Client: The target is a pyruvate/ketoisovalerate oxidoreductase catalytic domain-containing protein from Bacillota.

Target sequence: MAKEQLRFTGSGGQGVILGTIIMAEAAFLDGKQVVQSQSYGPEARGGLCKAETIVDDKPINYTKIETPTFLLSLSQNSFDKFSKKLAPGAAIIVDDSVRVPERISQKHEVLRLPIIQSAIDVIGKKVSANIIACGAVNEALHLASQKSMEEAVLAHIPKGSEALNLKAVRLGAKLVQDRRRTE

Starting binder: FEEQIARQRRVVGEIQRTLERLARESRGNPALHQAVLNEAKAVADNARTYFKLLAKNPGSAERLERLIHAFSVYLAQAREDARELAERVARQ

A model of the two together, with the target as the first chain:
């Protein structure tokens, strides 16, 4: 497989760090080489953050991504901050509340998906947005088997929330499948 | 593998102690102070995630080796980041 350099971004409380941990574990369970890291933005209030996962068949000797090959953003502010340097041909998933400038959408495939609204309306919990995002990103990239994705999700959720979070990760995959079918 | 994991714990401790000192020394410079606090939080969170995954034990030597390697790569970068912050604090 080609090396993937994933960047998840959002505001505090949107769970992007946990999202990249789940992606890394899922790929790890499938025998891939992975490195995961997180950092917090320079702004004190609002807590913009990014978390990054690198996936490759070969050993990885660095943690910092300068130009991600894939960007997930769950908030406008984090998208604006962290979308400035992307690899040529990088793909983008954003929550559908995020506006993407034409200069970016002309150069990159962008999927605007109702991740947050689906967490609220279908799952019933806004905090599930990160799990839906993981399902969407993996469907877009196929970093791991669905079995490994679901296993990684189950390893990182509160006891008793298994059915809800499996529904969430499957919903994320379905959002991408449906979008690609209607395009 | 036990010796490599023990070394990793010591390195985490060294980095954390350095960042705690830098947090105290940077209080007079709000932007630098916040950068130090952000890095300290990042190191703590990455270490917690790694040791949780390690405790699950992947069941094979190959998988364990990959996990240990990934965190060693992270620690090398975190050590360098702490050193760069120390230089910035010294210049304030």
């Amino acid at each position: 497989m080609a090396k993937e350099q994933l960047r998840f971004t959002g505001s505090g409380g949107q769970g992007v760090i946990l999202g990249t941990i789940i992606m890394a574990e899922a790929a790890f369970l499938d025998g891939k080489q992975v490195v995961q890291s997180q950092s917090y933005g320079p702004e004190a209030r609002g807590g913009l953050c990014k978390a990054e996962t690198i996936v490759d068949d070969k050993p990885i000797n660095y943690t910092k991504i300068e130009t991600p090959t894939f960007l997930l953003s769950l908030s406008q502010n984090s998208f604006d901050k962290f979308s400035k340097k992307l690899a040529p041909g990088a793909a983008i998933i954003v929550d559908d509340s995020v506006r993407v400038p034409e200069r970016i959408s002309q150069k990159h495939e962008v999927l605007r998906l109702p991740i947050i609204q689906s967490a609220i309306d279908v799952i019933g919990k806004k905090v599930s947005a990160n799990i839906i995002a993981c399902g969407a990103v993996n469907e877009a990239l196929h970093l791991a088997s669905q079995k490994s994705m679901e296993e990684a999700v189950l390893a990182h959720i509160p006891k008793g929330s298994e059915a809800l979070n499996l529904k969430a990760v499957r919903l994320g995959a379905k959002l991408v499948q449906d979008r690609r079918r209607t395009e | 593998f036990e010796e490599q994991i023990a070394r990793q714990r010591r390195v985490v401790g060294e980095i954390q102690r350095t960042l705690e000192r830098l947090a105290r020394e940077s209080r007079g410079n709000p932007a630098l102070h916040q950068a130090v606090l952000n890095e300290a939080k990042a190191v703590a969170d990455n270490a917690r995630t790694y040791f949780k995954l390690l405790a699950k034990n992947p069941g094979s030597a190959e998988r364990l080796e990959r996990l240990i390697h990934a965190f060693s790569v992270y620690l090398a970068q975190a050590r360098e980041d702490a050193r760069e912050l120390a230089e910035r604090v010294a210049r304030q």

Consultant: Every structure and binding outcome here is computed rather than measured.

Client: In which direction does K56E, in the binder's second helix, push binding?

Consultant: The starting design has no reliable pose, so Lys56 has no assignable contacts. Predicted binding moves downward. The charge-reversed variant has no reliable pose either, leaving the cause open.

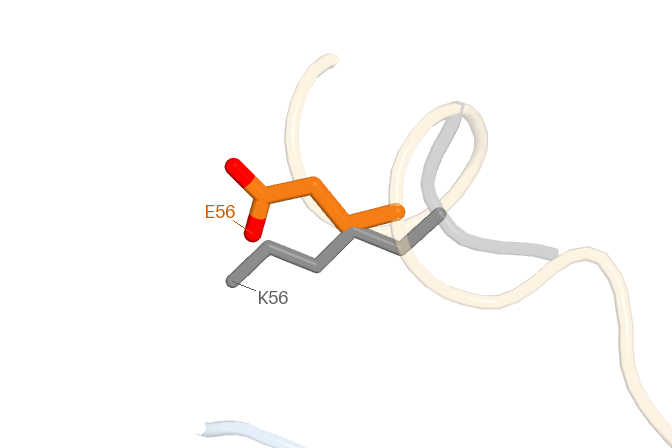
K56E is shown with the old binder laid onto the new pose, old side chain gray and new orange; target residues, otherwise blue, are too distant to draw. The close-ups each come from a single predicted structure, whose polar contacts are dashed; the text goes by what most predictions agree on, which may be fewer bonds.

Client: Ala42, on the same helix, also lacks assignable contacts. Is the A42Y variant a weaker or stronger partner?

Consultant: Weaker, the prediction suggests. Its placement stays uncertain, so contacts cannot say why.

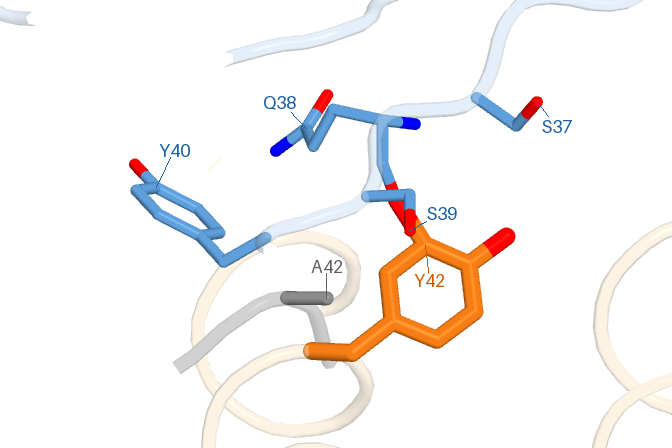
A42Y is shown with target Ser37, Gln38, Ser39 and Tyr40.

Client: What does Q16E, in the first helix of that same unplaced binder, do to binding?

Consultant: It strengthens predicted binding, and this variant becomes the parent, the design that receives further replacements. A credible pose emerges, but Glu16 makes no consistent target contact, so the benefit may be indirect.

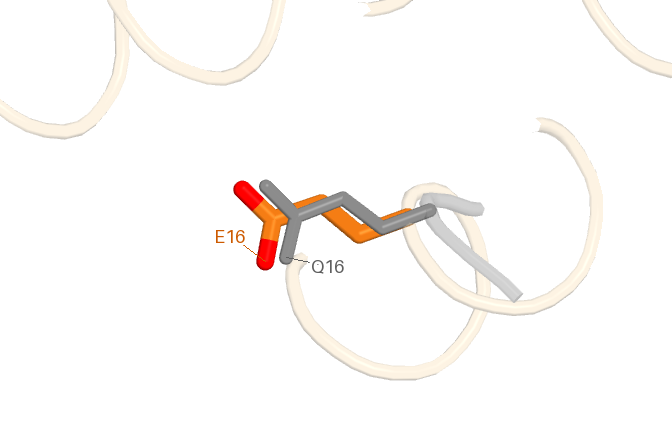
Q16E is shown with no target residue near enough to draw.

Client: In this parent, Ala42 grazes target Gln38 and Tyr40. Which way does A42L push binding?

Consultant: Sharply downward in the prediction, and the pose becomes unreliable. Leucine probably needs more room than this spot offers.

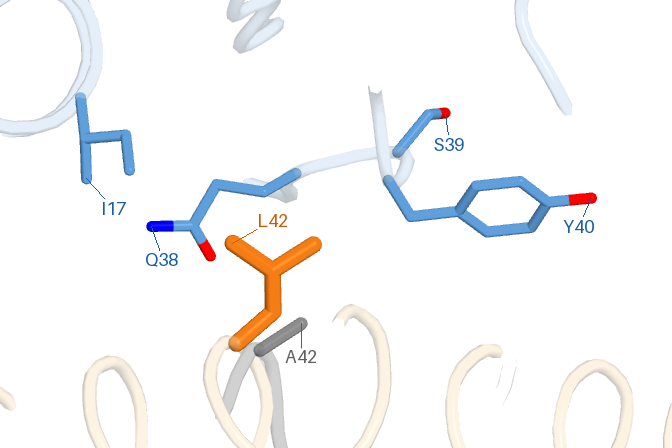
A42L is shown with target Ile17, Gln38, Ser39 and Tyr40.

Client: Is A42Q, with a polar side chain in that same spot, a weaker or stronger partner?

Consultant: Much weaker, as modelled, again without a dependable pose. Tyrosine, leucine and glutamine all do worse than alanine, suggesting that size matters more than polarity.

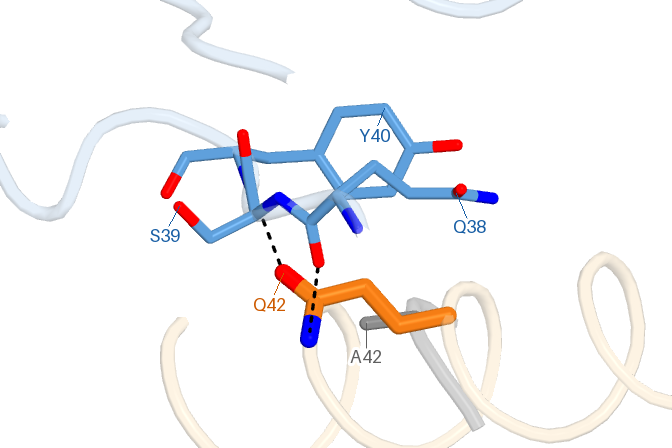
A42Q is shown with target Gln38, Ser39 and Tyr40.

Client: Val73, in the binder's third helix, rests against target Asn61 and Tyr62. What does V73H do?

Consultant: It greatly weakens predicted binding and leaves the placement uncertain. A larger, polar ring may fit poorly where compact, nonpolar valine sits.

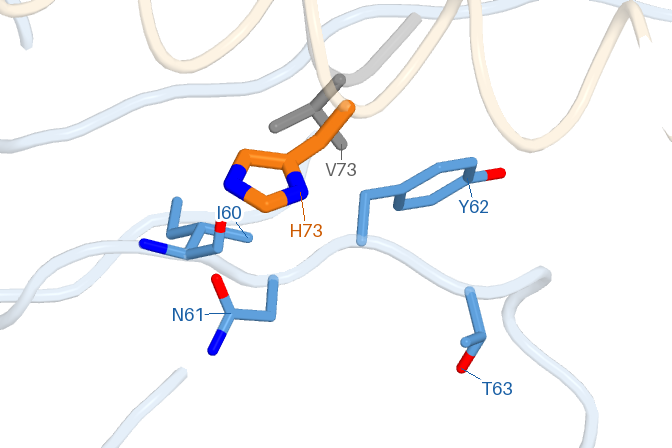
V73H is shown with target Ile60, Asn61, Tyr62 and Thr63.

Client: The parent's Lys56 forms a salt bridge with target Glu25. In which direction does K56F push binding?

Consultant: Downward, by the prediction, with no trustworthy pose. Phenylalanine cannot pair with glutamate's negative charge, which may explain the loss.

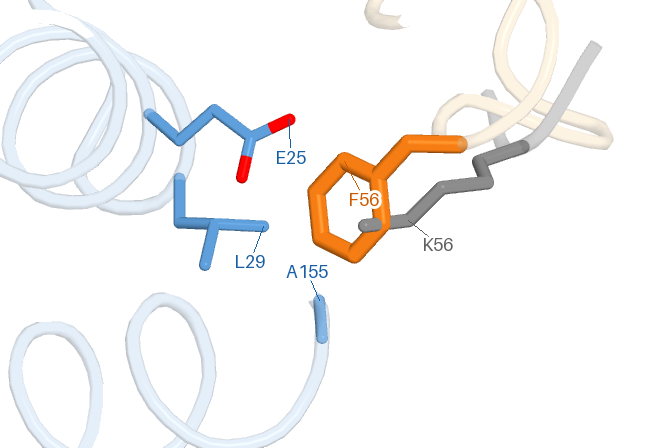
K56F is shown with target Glu25, Leu29 and Ala155.

Client: Phe71, in the binder's third helix, has no lasting target contact. Is the F71L variant weaker or stronger?

Consultant: Its predicted binding is far stronger, making it the parent. Leu71 has no lasting contact either, but binder Tyr50 gains a hydrogen bond to the backbone of target Gln36. The smaller side chain may let the helices settle differently against that strand.

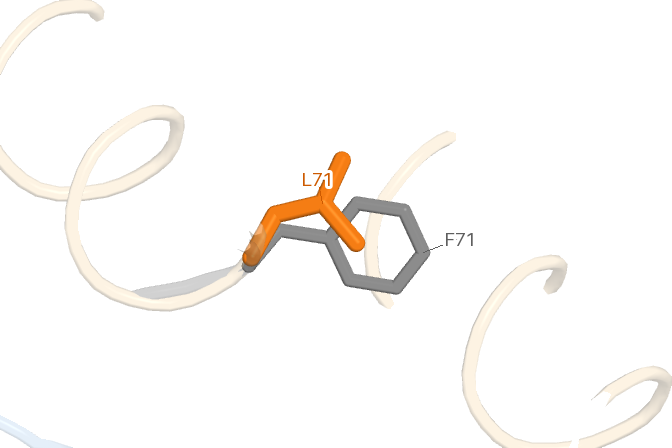
F71L is shown with no target residue within drawing distance.

Client: Binder Asn46 lies against target Ser37 and Gln38, hydrogen-bonding to the latter's backbone. Binder Arg66 bonds to the backbones of target Phe28 and Lys32 and touches Phe28, Gly31 and Gln33. Binder Gln77 meets target Lys64. What does N46R+R66V+Q77W do?

Consultant: It severely weakens computed binding, and no clear pose remains. Losing those backbone bonds is a plausible cause, though no single replacement can be blamed.

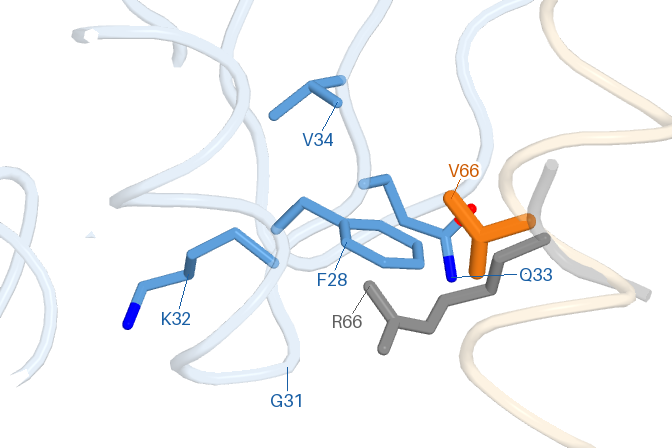
R66V is shown with the variant laid onto the parent's pose, near target Phe28, Gly31, Lys32, Gln33 and Val34.

Client: Binder Lys56 still pairs with target Glu25. Which way does K56R push binding?

Consultant: Upward in the prediction, and it is carried forward. Arg56 keeps the salt bridge and adds a hydrogen bond to target His156, while binder Leu53 gains contact with target Phe28. Arginine's broad charged tip probably serves both polar partners at once.

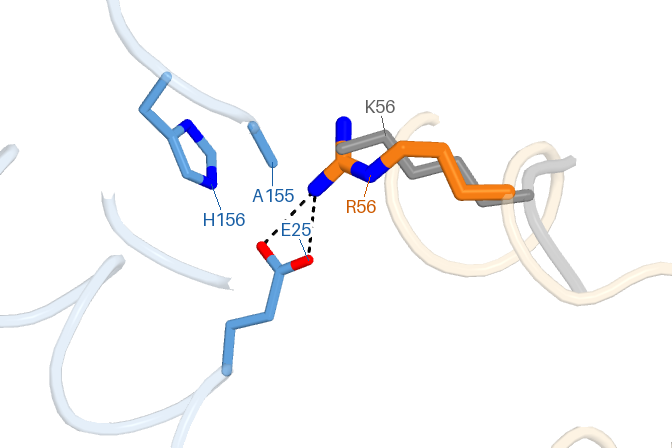
K56R is shown with target Glu25, Ala155 and His156.

Client: Lys41, in the binder's second helix, leans on target Tyr40. Is the K41Y variant a weaker or stronger partner?

Consultant: Weaker, it appears from the prediction. Tyr41 still meets Tyr40, but binder Leu53 loses target Phe28, hinting that the ring shifts the helix.

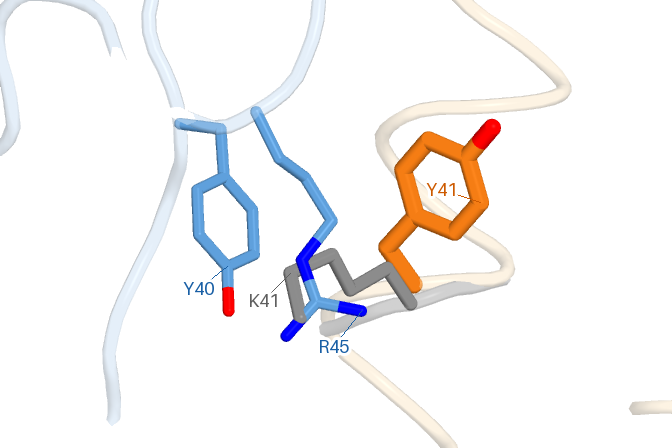
K41Y is shown with target Tyr40 and Arg45.

Client: Binder Lys41 touches target Tyr40, binder Asp45 hydrogen-bonds to it, and binder Leu67 sits against target Phe28. What does K41H+D45E+L67F do?

Consultant: It greatly weakens modelled binding. His41 keeps its contact, but Glu45 loses the bond and only skims target Gln38, while Phe67 hardly reaches Phe28. Binder Asn46 also loses target Ser37. Binder Asn57 gains a hydrogen bond to target Glu25, and binder His69 meets target Pro59, apparently without compensating. The individual effects cannot be separated.

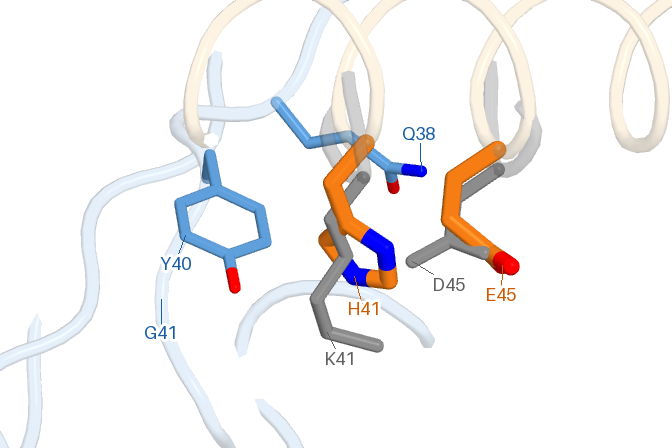
D45E and K41H are shown with target Gln38, Tyr40 and Gly41.

Client: Binder Thr49 touches target Ile21, Arg56 holds target Glu25 and His156, and Arg66 bonds to the target backbone at Phe28 and Lys32. In which direction does T49H+R56Y+R66Q push binding?

Consultant: Steeply downward, as computed. His49 touches Ile21 and Glu25, Tyr56 merely brushes target Leu29, and Gln66 retains only target Gln33. Binder Arg63 gains a bond to Phe28's backbone, while binder Asn46 loses target Ser37. Giving up both arginines' polar links is a likely cause, though none of the replacements is isolated.

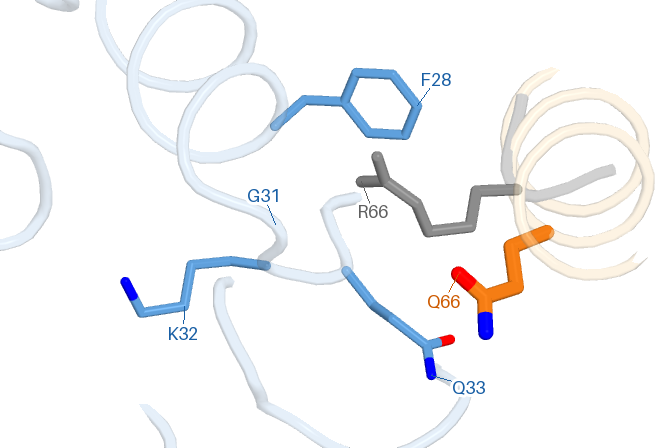
R66Q is shown with target Phe28, Gly31, Lys32 and Gln33.

Client: Gln77, in the parent's third helix, lightly touches target Thr63. Is the Q77L variant weaker or stronger?

Consultant: Far weaker in predicted binding. Leu77 reaches target Lys64, but binder Val73 loses target Asn61 and Tyr62, and binder Tyr74 loses target Thr63. The new contact seems to cost this helix its fit along the loop.

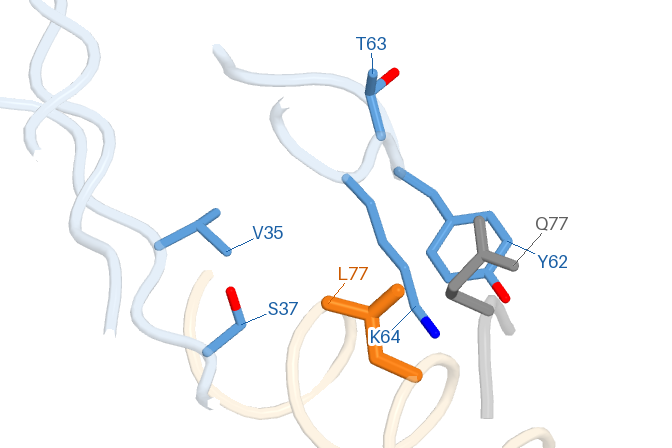
Q77L is shown with target Val35, Ser37, Tyr62, Thr63 and Lys64.

Client: Binder Leu53 rests on target Glu25 and Phe28, while Phe1, at the binder's tip, and Glu84, in its third helix, lack consistent target contacts. What does F1P+L53M+E84R do?

Consultant: It strengthens predicted binding and gives the new parent. Met53 keeps the same partners, and neither Pro1 nor Arg84 steadily engages the target. The contacts do not explain the gain or single out a replacement.

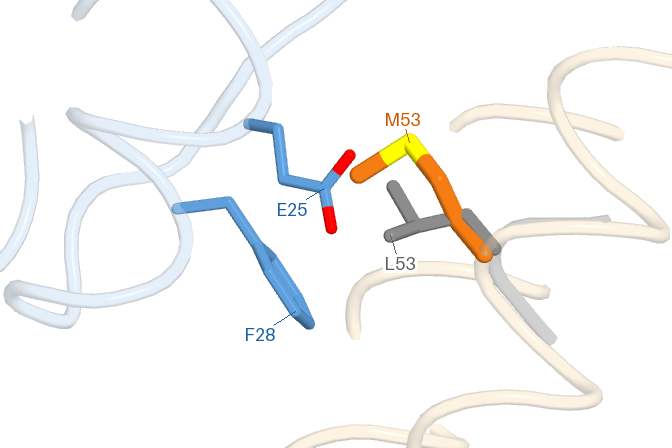
L53M is shown with target Glu25 and Phe28.

Client: In this parent, Gln77 lies against target Lys64. Which way does Q77F push binding?

Consultant: Downward, the prediction says. Phe77 meets target Tyr62 and Thr63 instead. Together with the leucine result, this suggests that polar glutamine suits the loop better than a hydrophobic side chain.

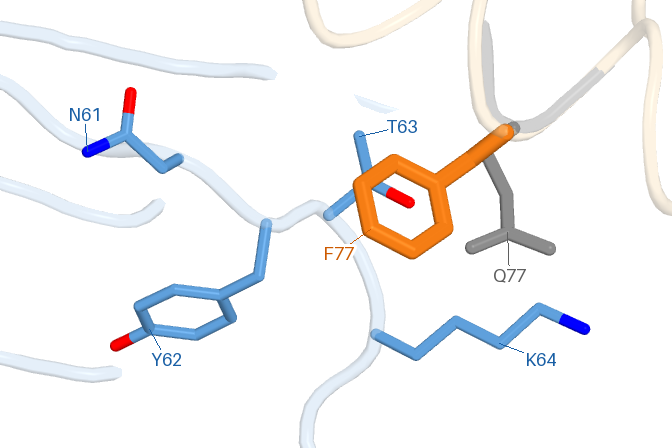
Q77F is shown with target Asn61, Tyr62, Thr63 and Lys64.

Client: Which design comes out best overall?

Consultant: The one carrying F1P+Q16E+L53M+K56R+F71L+E84R. It has a confidently modelled interface and is predicted to bind far better than the start.

Its sequence: PEEQIARQRRVVGEIERTLERLARESRGNPALHQAVLNEAKAVADNARTYFKMLARNPGSAERLERLIHALSVYLAQAREDARRLAERVARQ

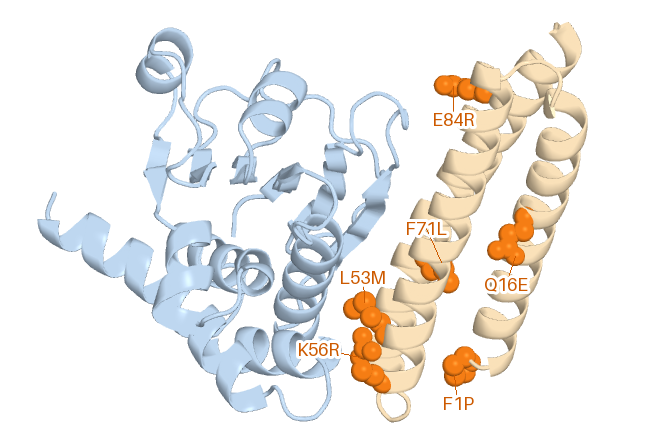
The final complex is shown with the target pale blue, the binder pale orange and side chains that differ from the start as orange spheres.

Client: What does this target want from a binder?

Consultant: The predictions favor side chains that hydrogen-bond to its backbone: binder Asn38, Asn46, Tyr50 and His69 reach target Tyr40, Gln38, Gln36 and Ile60, respectively, and binder Arg66 reaches target Phe28 and Lys32. They also favor complementary charges, with binder Arg56 facing target Glu25 and bonding to His156, and binder Asp81 facing target Lys64. Several of these roles rest on the modelled structure without a separate variant to test them.

Nonpolar binder Met53 and Leu67 cover target Phe28, while compact Val73 and aromatic Tyr74 fit the target loop from Asn61 to Thr63. Around target Tyr40, the favored binder has Lys41, a small Ala42 and hydrogen-bonding Asp45. Binder Glu16 and Leu71 help without steady target contact, so positions outside the interface deserve attention too.

The predictions argue against enlarging binder position 42, removing the positive charge at 56, or placing tyrosine at 41, histidine at 73 or hydrophobic side chains at 77.